Mutating a nanobody against a DUF2004 protein

The target is a DUF2004 domain-containing protein from unclassified Bacteroidota.

Target sequence: MEIKVKNGIDNLLFGASRELVEKTLGKFDKEYFDDDGNILYQYNKLKLTLTFYKDEGFKLAYIQCSSNEITLFGEKIIGKDLEGVFKLLEEKEISDFEYEDYDSFETYTNEDNWLVLNIEYGEVNEIEIGVIINDDDEYEWKV

Starting nanobody and first template, numbered sequentially: EVQLVESGGGVVQPGGSLRLSCVASRIIKGLEIVAWYRQTPGNQRDWLATIAPPSYKFYADSVKGRFTVSRDNAKNTVYLQMNSLRPEDTALYYCRDYSRGYWGQGTLVTVSS

This is the structural model for those sequences.
Amino acid sequence: MEIKVKNGIDNLLFGASRELVEKTLGKFDKEYFDDDGNILYQYNKLKLTLTFYKDEGFKLAYIQCSSNEITLFGEKIIGKDLEGVFKLLEEKEISDFEYEDYDSFETYTNEDNWLVLNIEYGEVNEIEIGVIINDDDEYEWKV
Amino acid sequence: EVQLVESGGGVVQPGGSLRLSCVASRIIKGLEIVAWYRQTPGNQRDWLATIAPPSYKFYADSVKGRFTVSRDNAKNTVYLQMNSLRPEDTALYYCRDYSRGYWGQGTLVTVSS
């Protein structure tokens, strides 16, 4: 399973319908709504959560994964130390992360690519990507 | 240019409630990461709460259980609901759009009997 920054995960692209996701990944283990009315699908074995934005017709817009088999630029990053992951990302010209400390875990967010690294005990434990917003304030759907 | 505007501040008694609003000057998609801060004279700005994509909400321990952050995307507005207010909550309250680097001008909350 490969995270594709700005695009999606494997062949599932931002903008995909819930029906296409279910056809591709099978039935979700859990479906629920967040406070904004978005739909979330949880795939427990894949350690994958997919968010479909209500205000955009429930298009796939956000992807969260904590599987130790996930790759980013061909490299497994879950469980790796943050410094090693930053070196990889810098080689791909991804830098300028914004830091946030939530006491028990930390995040680093690259806003240009909407790439979020969730950190516990100095190691990446989850990666998140979201559909980006262009200079015209519109989502850049890939489907 | 887009600017943030805080509103909803005022004078309340201890135990009271207020709802603050943080609105962008024009409708834009993705006020994506918005945080609330407060500041008292002579002190640094204290982080209170953050709302982030897809719908995460994080709170400082000092306000957890009393304050709730929320958003209304149709109105391009982020709210801070403040309940069980204490005199220690008296401060100038700011919102910041982390994704686009915008700050508001602040709204004053005074909690006194």
């Amino acid at each position: 399973m490969e995270i594709k920054v700005k695009n999606g995960i494997d062949n599932l692209l931002f903008g995909a319908s819930r029906e296409l996701v279910e056809k591709t990944l099978g039935k979700f283990d859990k479906e629920y709504f967040d406070d904004d009315g978005n739909i979330l699908y949880q795939y427990n074995k894949l350690k994958l959560t997919l968010t479909f934005y209500k205000d955009e017709g429930f298009k796939l817009a956000y992807i969260q994964c904590s599987s130790n088999e996930i790759t980013l630029f061909g490299e497994k990053i879950i469980g790796k130390d943050l410094e090693g992951v930053f070196k990889l990302l810098e080689e791909k010209e991804i830098s300028d992360f914004e830091y946030e400390d939530y006491d028990s875990f930390e995040t680093y967010t690259n806003e240009d690519n909407w790439l979020v690294l969730n950190i516990e005990y100095g190691e990446v434990n989850e990666i998140e990507i979201g559909v980006i917003i262009n200079d015209d304030d519109e989502y850049e759907w890939k489907v | 240019e887009v600017q943030l505007v805080e509103s909803g501040g005022g004078v309340v008694q201890p135990g009271g409630s207020l709802r603050l609003s943080c609105v962008a000057s024009r409708i834009i998609k993705g006020l994506e990461i918005v945080a609330w801060y407060r500041q008292t004279p002579g002190n640094q700005r204290d982080w209170l709460a953050t709302i982030a994509p897809p719908s995460y909400k994080f709170y400082a321990d000092s306000v957890k259980g009393r304050f709730t952050v929320s958003r209304d995307n149709a109105k391009n507005t982020v709210y801070l609901q403040m309940n069980s207010l204490r005199p220690e909550d008296t401060a100038l309250y700011y919102c910041r759009d982390y994704s686009r680097g915008y700050w508001g001008q602040g709204t004053l909350v005074t909690v006194s009997s």

Nothing here is measured: every structure and effect on binding is a model's prediction.

Problem: Can you tell me whether mutating the binder's P to L at position 53, P to G at 54, S to G at 55 and Y to H at 98 improves or worsens predicted binding?

Solution: Worsens it. In the template, both CDR2 prolines touch target Y62, S55 hydrogen-bonds to target D36, and Y98 in CDR3 grazes the surface. The mutant cannot be placed reliably, so its contacts are unknown.

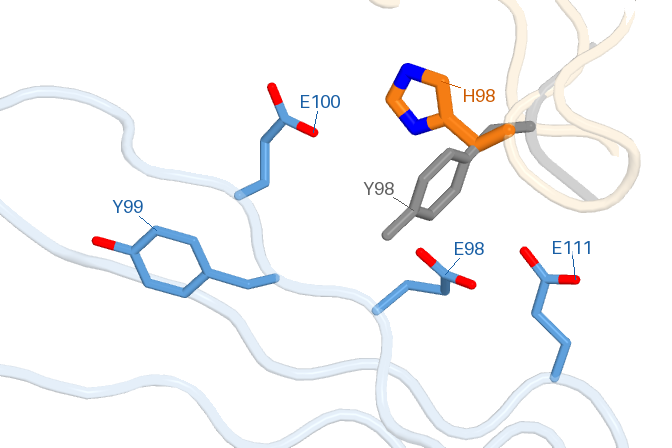
Y to H at 98, overlaid on the template's pose near target E98 and E100 (old side chain gray, new orange, target blue). Throughout, dashed lines are the polar contacts of just the one model drawn; the text counts only contacts that most of the models share.

Problem: Identify the predicted impact of K to H at position 29, E to I at 32, P to Y at 53 and P to L at 54.

Solution: Binding strength decreases. The template's CDR1 rests K29 against target Y139 and E32 against target W114 and I133. The mutant's pose is uncertain, leaving the cause open.

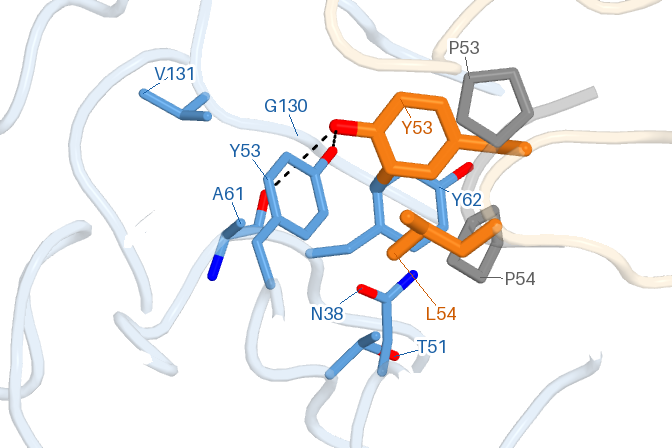
P to Y at 53 and P to L at 54, near target Y53 and Y62.

Problem: Good or bad for predicted binding: K to R at position 29 and P to G at 54?

Solution: Bad. Arginine keeps the charge, while glycine removes the ring lying against target T51 and Y62. No dependable pose emerges to explain the loss.

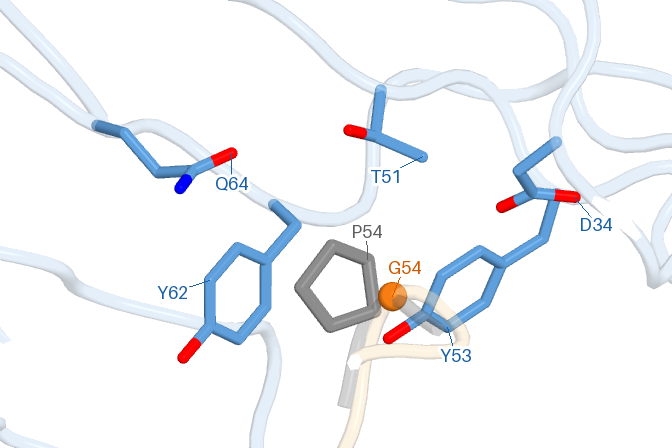
P to G at 54, overlaid on the template's pose near target T51 and Y62.

Problem: Do E to K at position 32, P to G at 53 and 54, and Y to H at 98 improve or worsen predicted binding?

Solution: They worsen it. A charge flips beside target W114, and CDR2 trades rigid rings for flexible glycines. The pose is again unresolved.

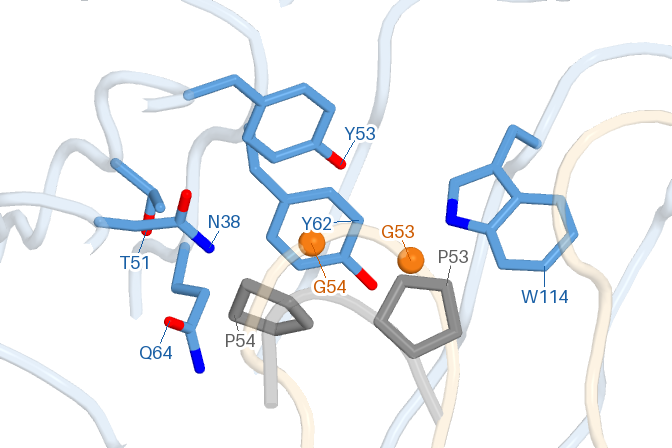
P to G at 53 and 54, near target T51, Y62 and W114.

Problem: Identify the predicted impact of F to Y at position 58 and S to R at 99.

Solution: Binding strength increases, and this design becomes the template. In CDR2, Y58 keeps the aromatic contacts with target Y102 and F105. In CDR3, where serine hardly reached the target, R99 lies against target I133 and hydrogen-bonds to its backbone and to E111. Binder R96 also pairs with target E98. Longer reach may help, though neither mutation is tested alone.

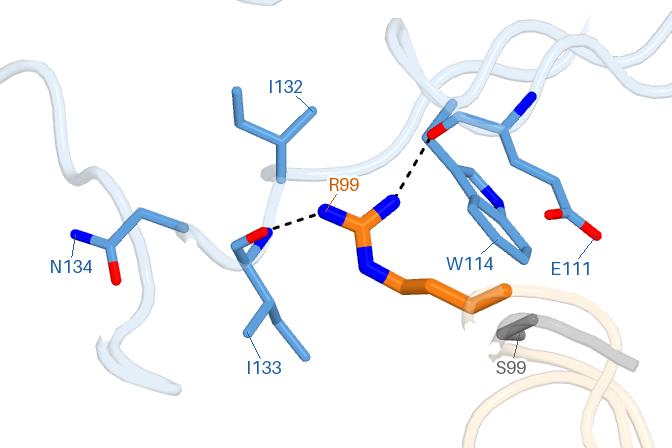
S to R at 99, near target E111, W114 and I133.

Problem: Good or bad for predicted binding: I to D at position 33, T to I at 50, A to R at 52 and Y to K at 98?

Solution: Good, and all four enter the template. Binder D33 and I50 preserve contacts with target W114 and Y102, respectively. In CDR2, R52 bridges to target E128, where alanine had no lasting contact. K98 turns tyrosine's contacts with target E98 and E100 into salt bridges. Matching these acidic strands plausibly outweighs some lost proline packing.

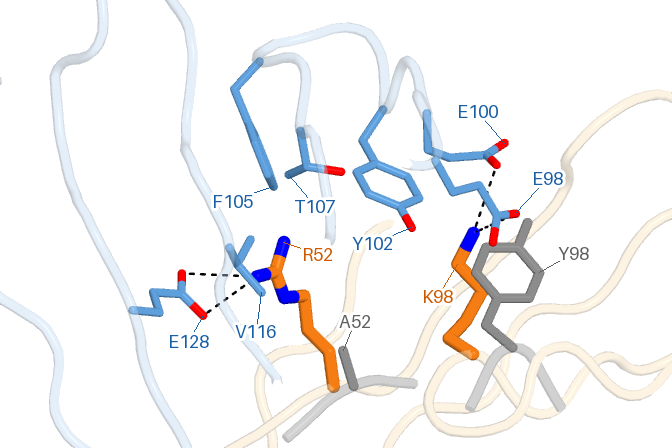
A to R at 52 and Y to K at 98, near target E98, E100 and E128.

Problem: Do R to I at position 52 and Y to T at 56 improve or worsen predicted binding?

Solution: They worsen it. Neither new CDR2 residue holds onto the target. Binder Y56 was only marginally involved, so the lost bridge to target E128 is the likelier cause.

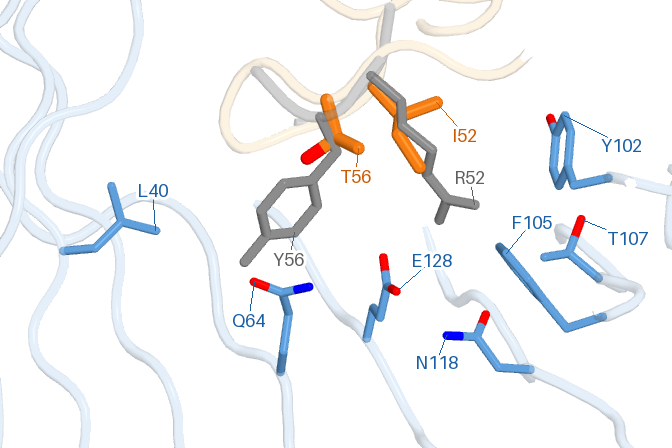
R to I at 52 and Y to T at 56, near target Q64 and E128.

Problem: Identify the predicted impact of K to R at position 29, G to S at 30, R to A at 52 and P to L at 53.

Solution: Binding strength decreases. Binder R29 keeps lysine's bridge to target E56, S30 makes no stable contact, and L53 touches target Y53 instead of Y62. Salt bridges to target E128 and D35 disappear, which may explain the decline.

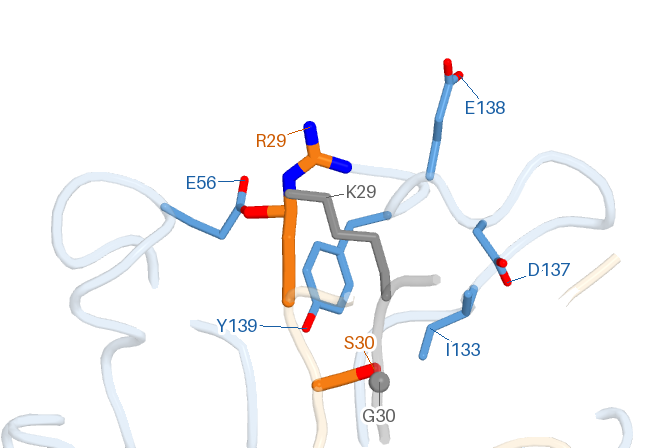
K to R at 29 and G to S at 30, near target E56 and Y139.

Problem: Good or bad for predicted binding: E to I at position 32, P to W at 53, S to Y at 55 and R to V at 99?

Solution: Very bad. In the template, E32, S55 and R99 all hydrogen-bond to the target. Losing those side chains or crowding CDR2 with large rings could hurt, but the pose is too uncertain to tell.

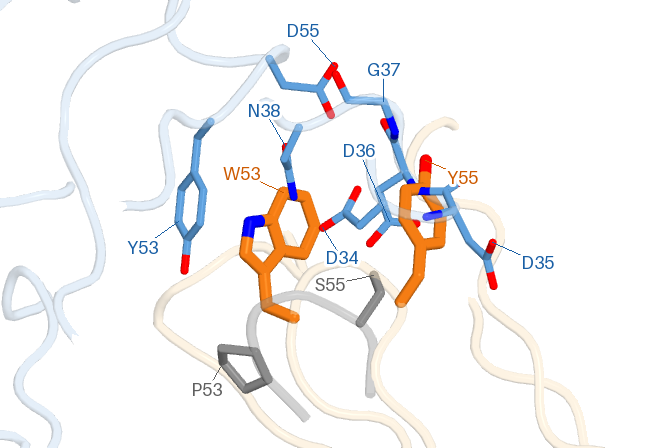
P to W at 53 and S to Y at 55, overlaid on the template's pose near target D36 and Y53.

Problem: Do I to N at position 28, D to E at 33, R to Y at 52 and R to G at 99 improve or worsen predicted binding?

Solution: They worsen it greatly. The CDR1 mutations alter residues touching target D137 and W114, and two arginines facing this acidic target vanish. No credible pose remains.

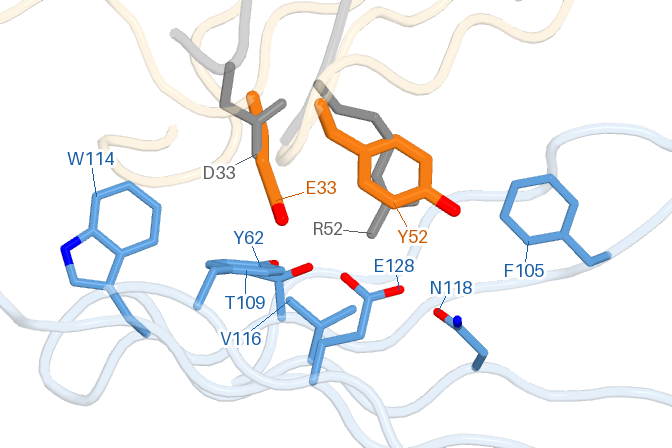
D to E at 33 and R to Y at 52, near target W114 and E128.

Problem: Identify the predicted impact of R to A at position 52, K to I at 57, Y to F at 58 and K to Y at 98.

Solution: Binding strength decreases sharply. The placement is unclear, but removing the positive partners of target E128, D35, E98 and E100 probably matters more than losing a hydroxyl at binder position 58.

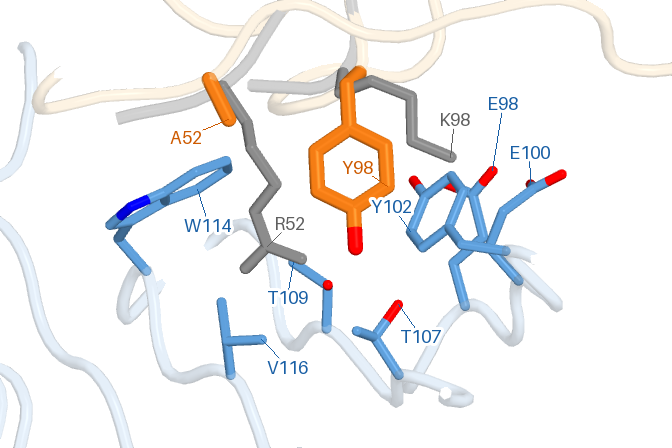
R to A at 52 and K to Y at 98, overlaid on the template's pose near target E98 and E100.

Problem: Good or bad for predicted binding: Y to N at position 58 and Y to T at 59?

Solution: Bad. Binder N58 swaps ring contact with target F105 for a hydrogen bond to the target's Y102 backbone, apparently a poor trade. Its CDR2 neighbor at 59 only brushes target D103 either way.

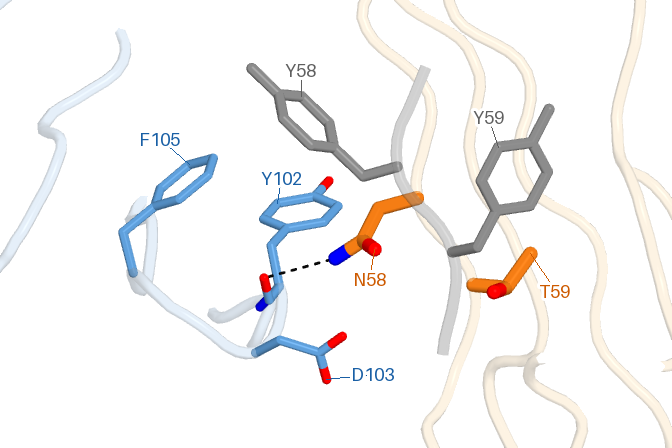
Y to N at 58 and Y to T at 59, near target Y102 and F105.

Problem: Do K to R at position 29, E to L at 32, P to L at 53 and P to G at 54 improve or worsen predicted binding?

Solution: They improve it greatly, giving a new template. Binder R29 keeps the bridge to target E56 and adds hydrogen bonds with D137. L32 gives up glutamate's hydrogen bonds but stays against target Y53, while L53 touches both target Y53 and Y62. G54 replaces proline's packing with a backbone hydrogen bond to target D36. Three of these mutations appeared in losing designs, so their value seems to depend on the surrounding residues.

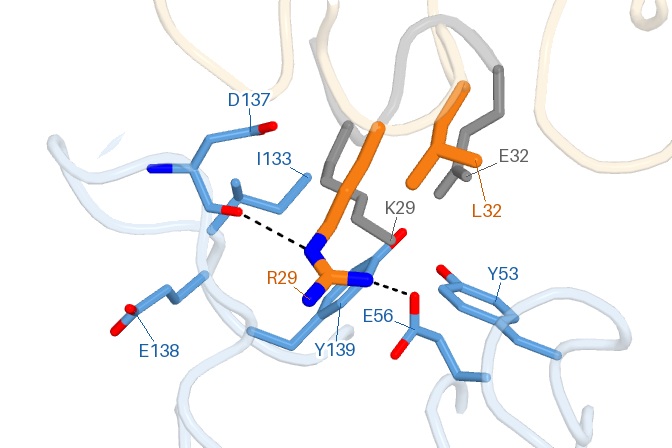
K to R at 29 and E to L at 32, near target Y53, E56 and D137.

Problem: Identify the predicted impact of R to N at position 29 and Y to W at 58.

Solution: Binding strength decreases. Binder W58 still meets target Y102 and F105. N29 retains the hydrogen bonds with target D137 but lacks the charge to pair with E56, a likely cost.

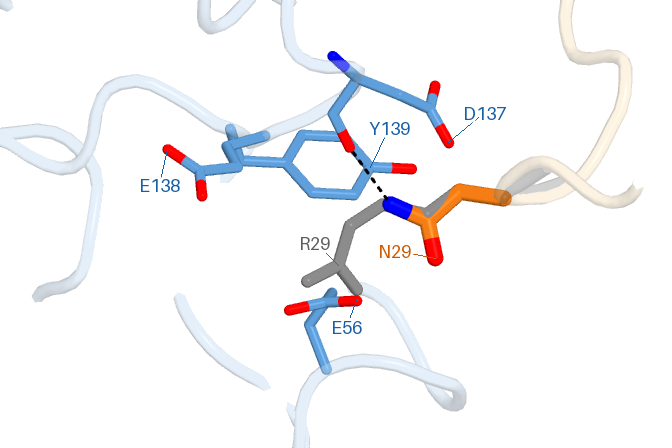
R to N at 29, near target E56, D137 and Y139.

Problem: Good or bad for predicted binding: I to T at position 28 and G to P at 54?

Solution: Very bad, although binder T28 gains hydrogen bonds with target D137. Proline touches target L40 and Y62 but has no backbone NH to offer D36, and binder L53 loses target Y62. Proline may no longer suit the remodelled loop.

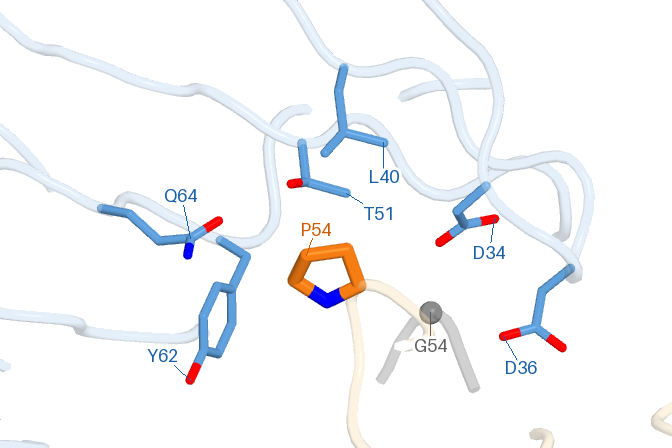
G to P at 54, near target D36, L40 and Y62.

Problem: Do Y to P at position 58 and R to N at 96 improve or worsen predicted binding?

Solution: They worsen it greatly. Binder P58 touches target Y102 but misses F105, and N96 in CDR3 forfeits arginine's bridge to target E111. CDR2's hydrogen bonds to target D36 also go, suggesting a wider disturbance.

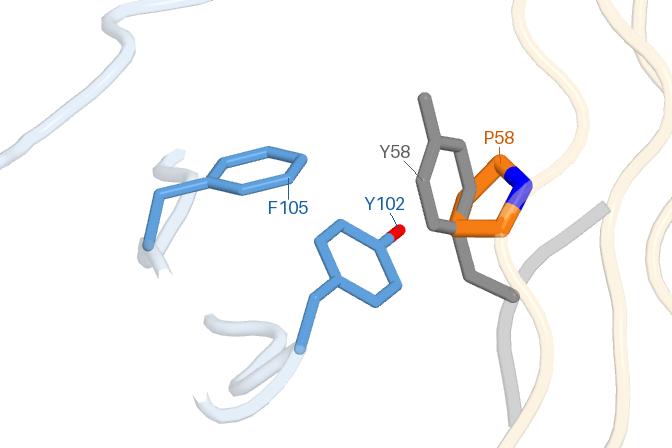
Y to P at 58, near target Y102 and F105.

Problem: Identify the predicted impact of I to T at position 50 and S to G at 55.

Solution: Binding strength decreases sharply. The smaller T50 scarcely reaches target Y102, and G55 lacks the hydroxyl for target D36. Binder R52 also loses target Y102, and K98 its bridge to target E111, so both direct and indirect losses may contribute.

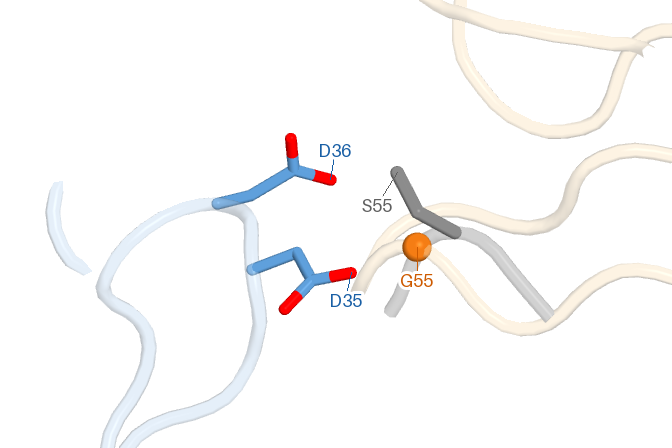
S to G at 55, near target D35 and D36.

The best design is the last template, predicted to bind far better than the start: EVQLVESGGGVVQPGGSLRLSCVASRIIRGLLDVAWYRQTPGNQRDWLAIIRLGSYKYYADSVKGRFTVSRDNAKNTVYLQMNSLRPEDTALYYCRDKRRGYWGQGTLVTVSS

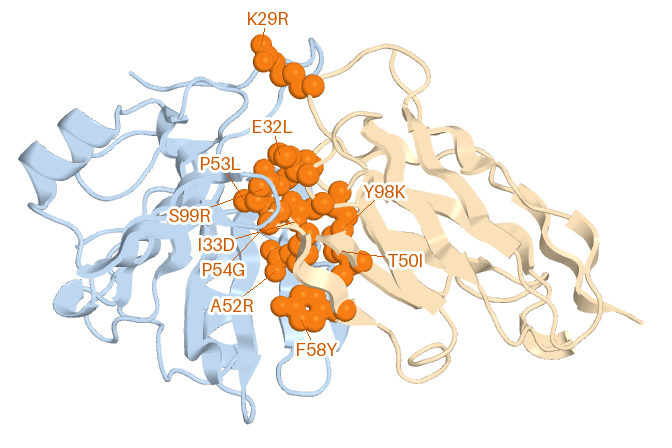
The final complex, target pale blue and binder pale orange, with mutated side chains as orange spheres.

The predictions favor positive binder side chains facing the target's acids: R29 at E56, R52 at E128, R96 at E111, K98 at E100 and E111, and R100 at D137. They also favor covering the target's aromatic rings, with binder L32 and L53 on Y53, R99 on Y62 and W114, I50 on Y102, and Y58 on Y102 and F105. At target D36, they favor small hydrogen-bonding residues, binder G54 and S55.

Because mutations come in groups, individual credit is inferred. The predictions argue against neutralizing those positive charges, shrinking binder positions 50 and 58, or restoring proline at 54 in the final loop.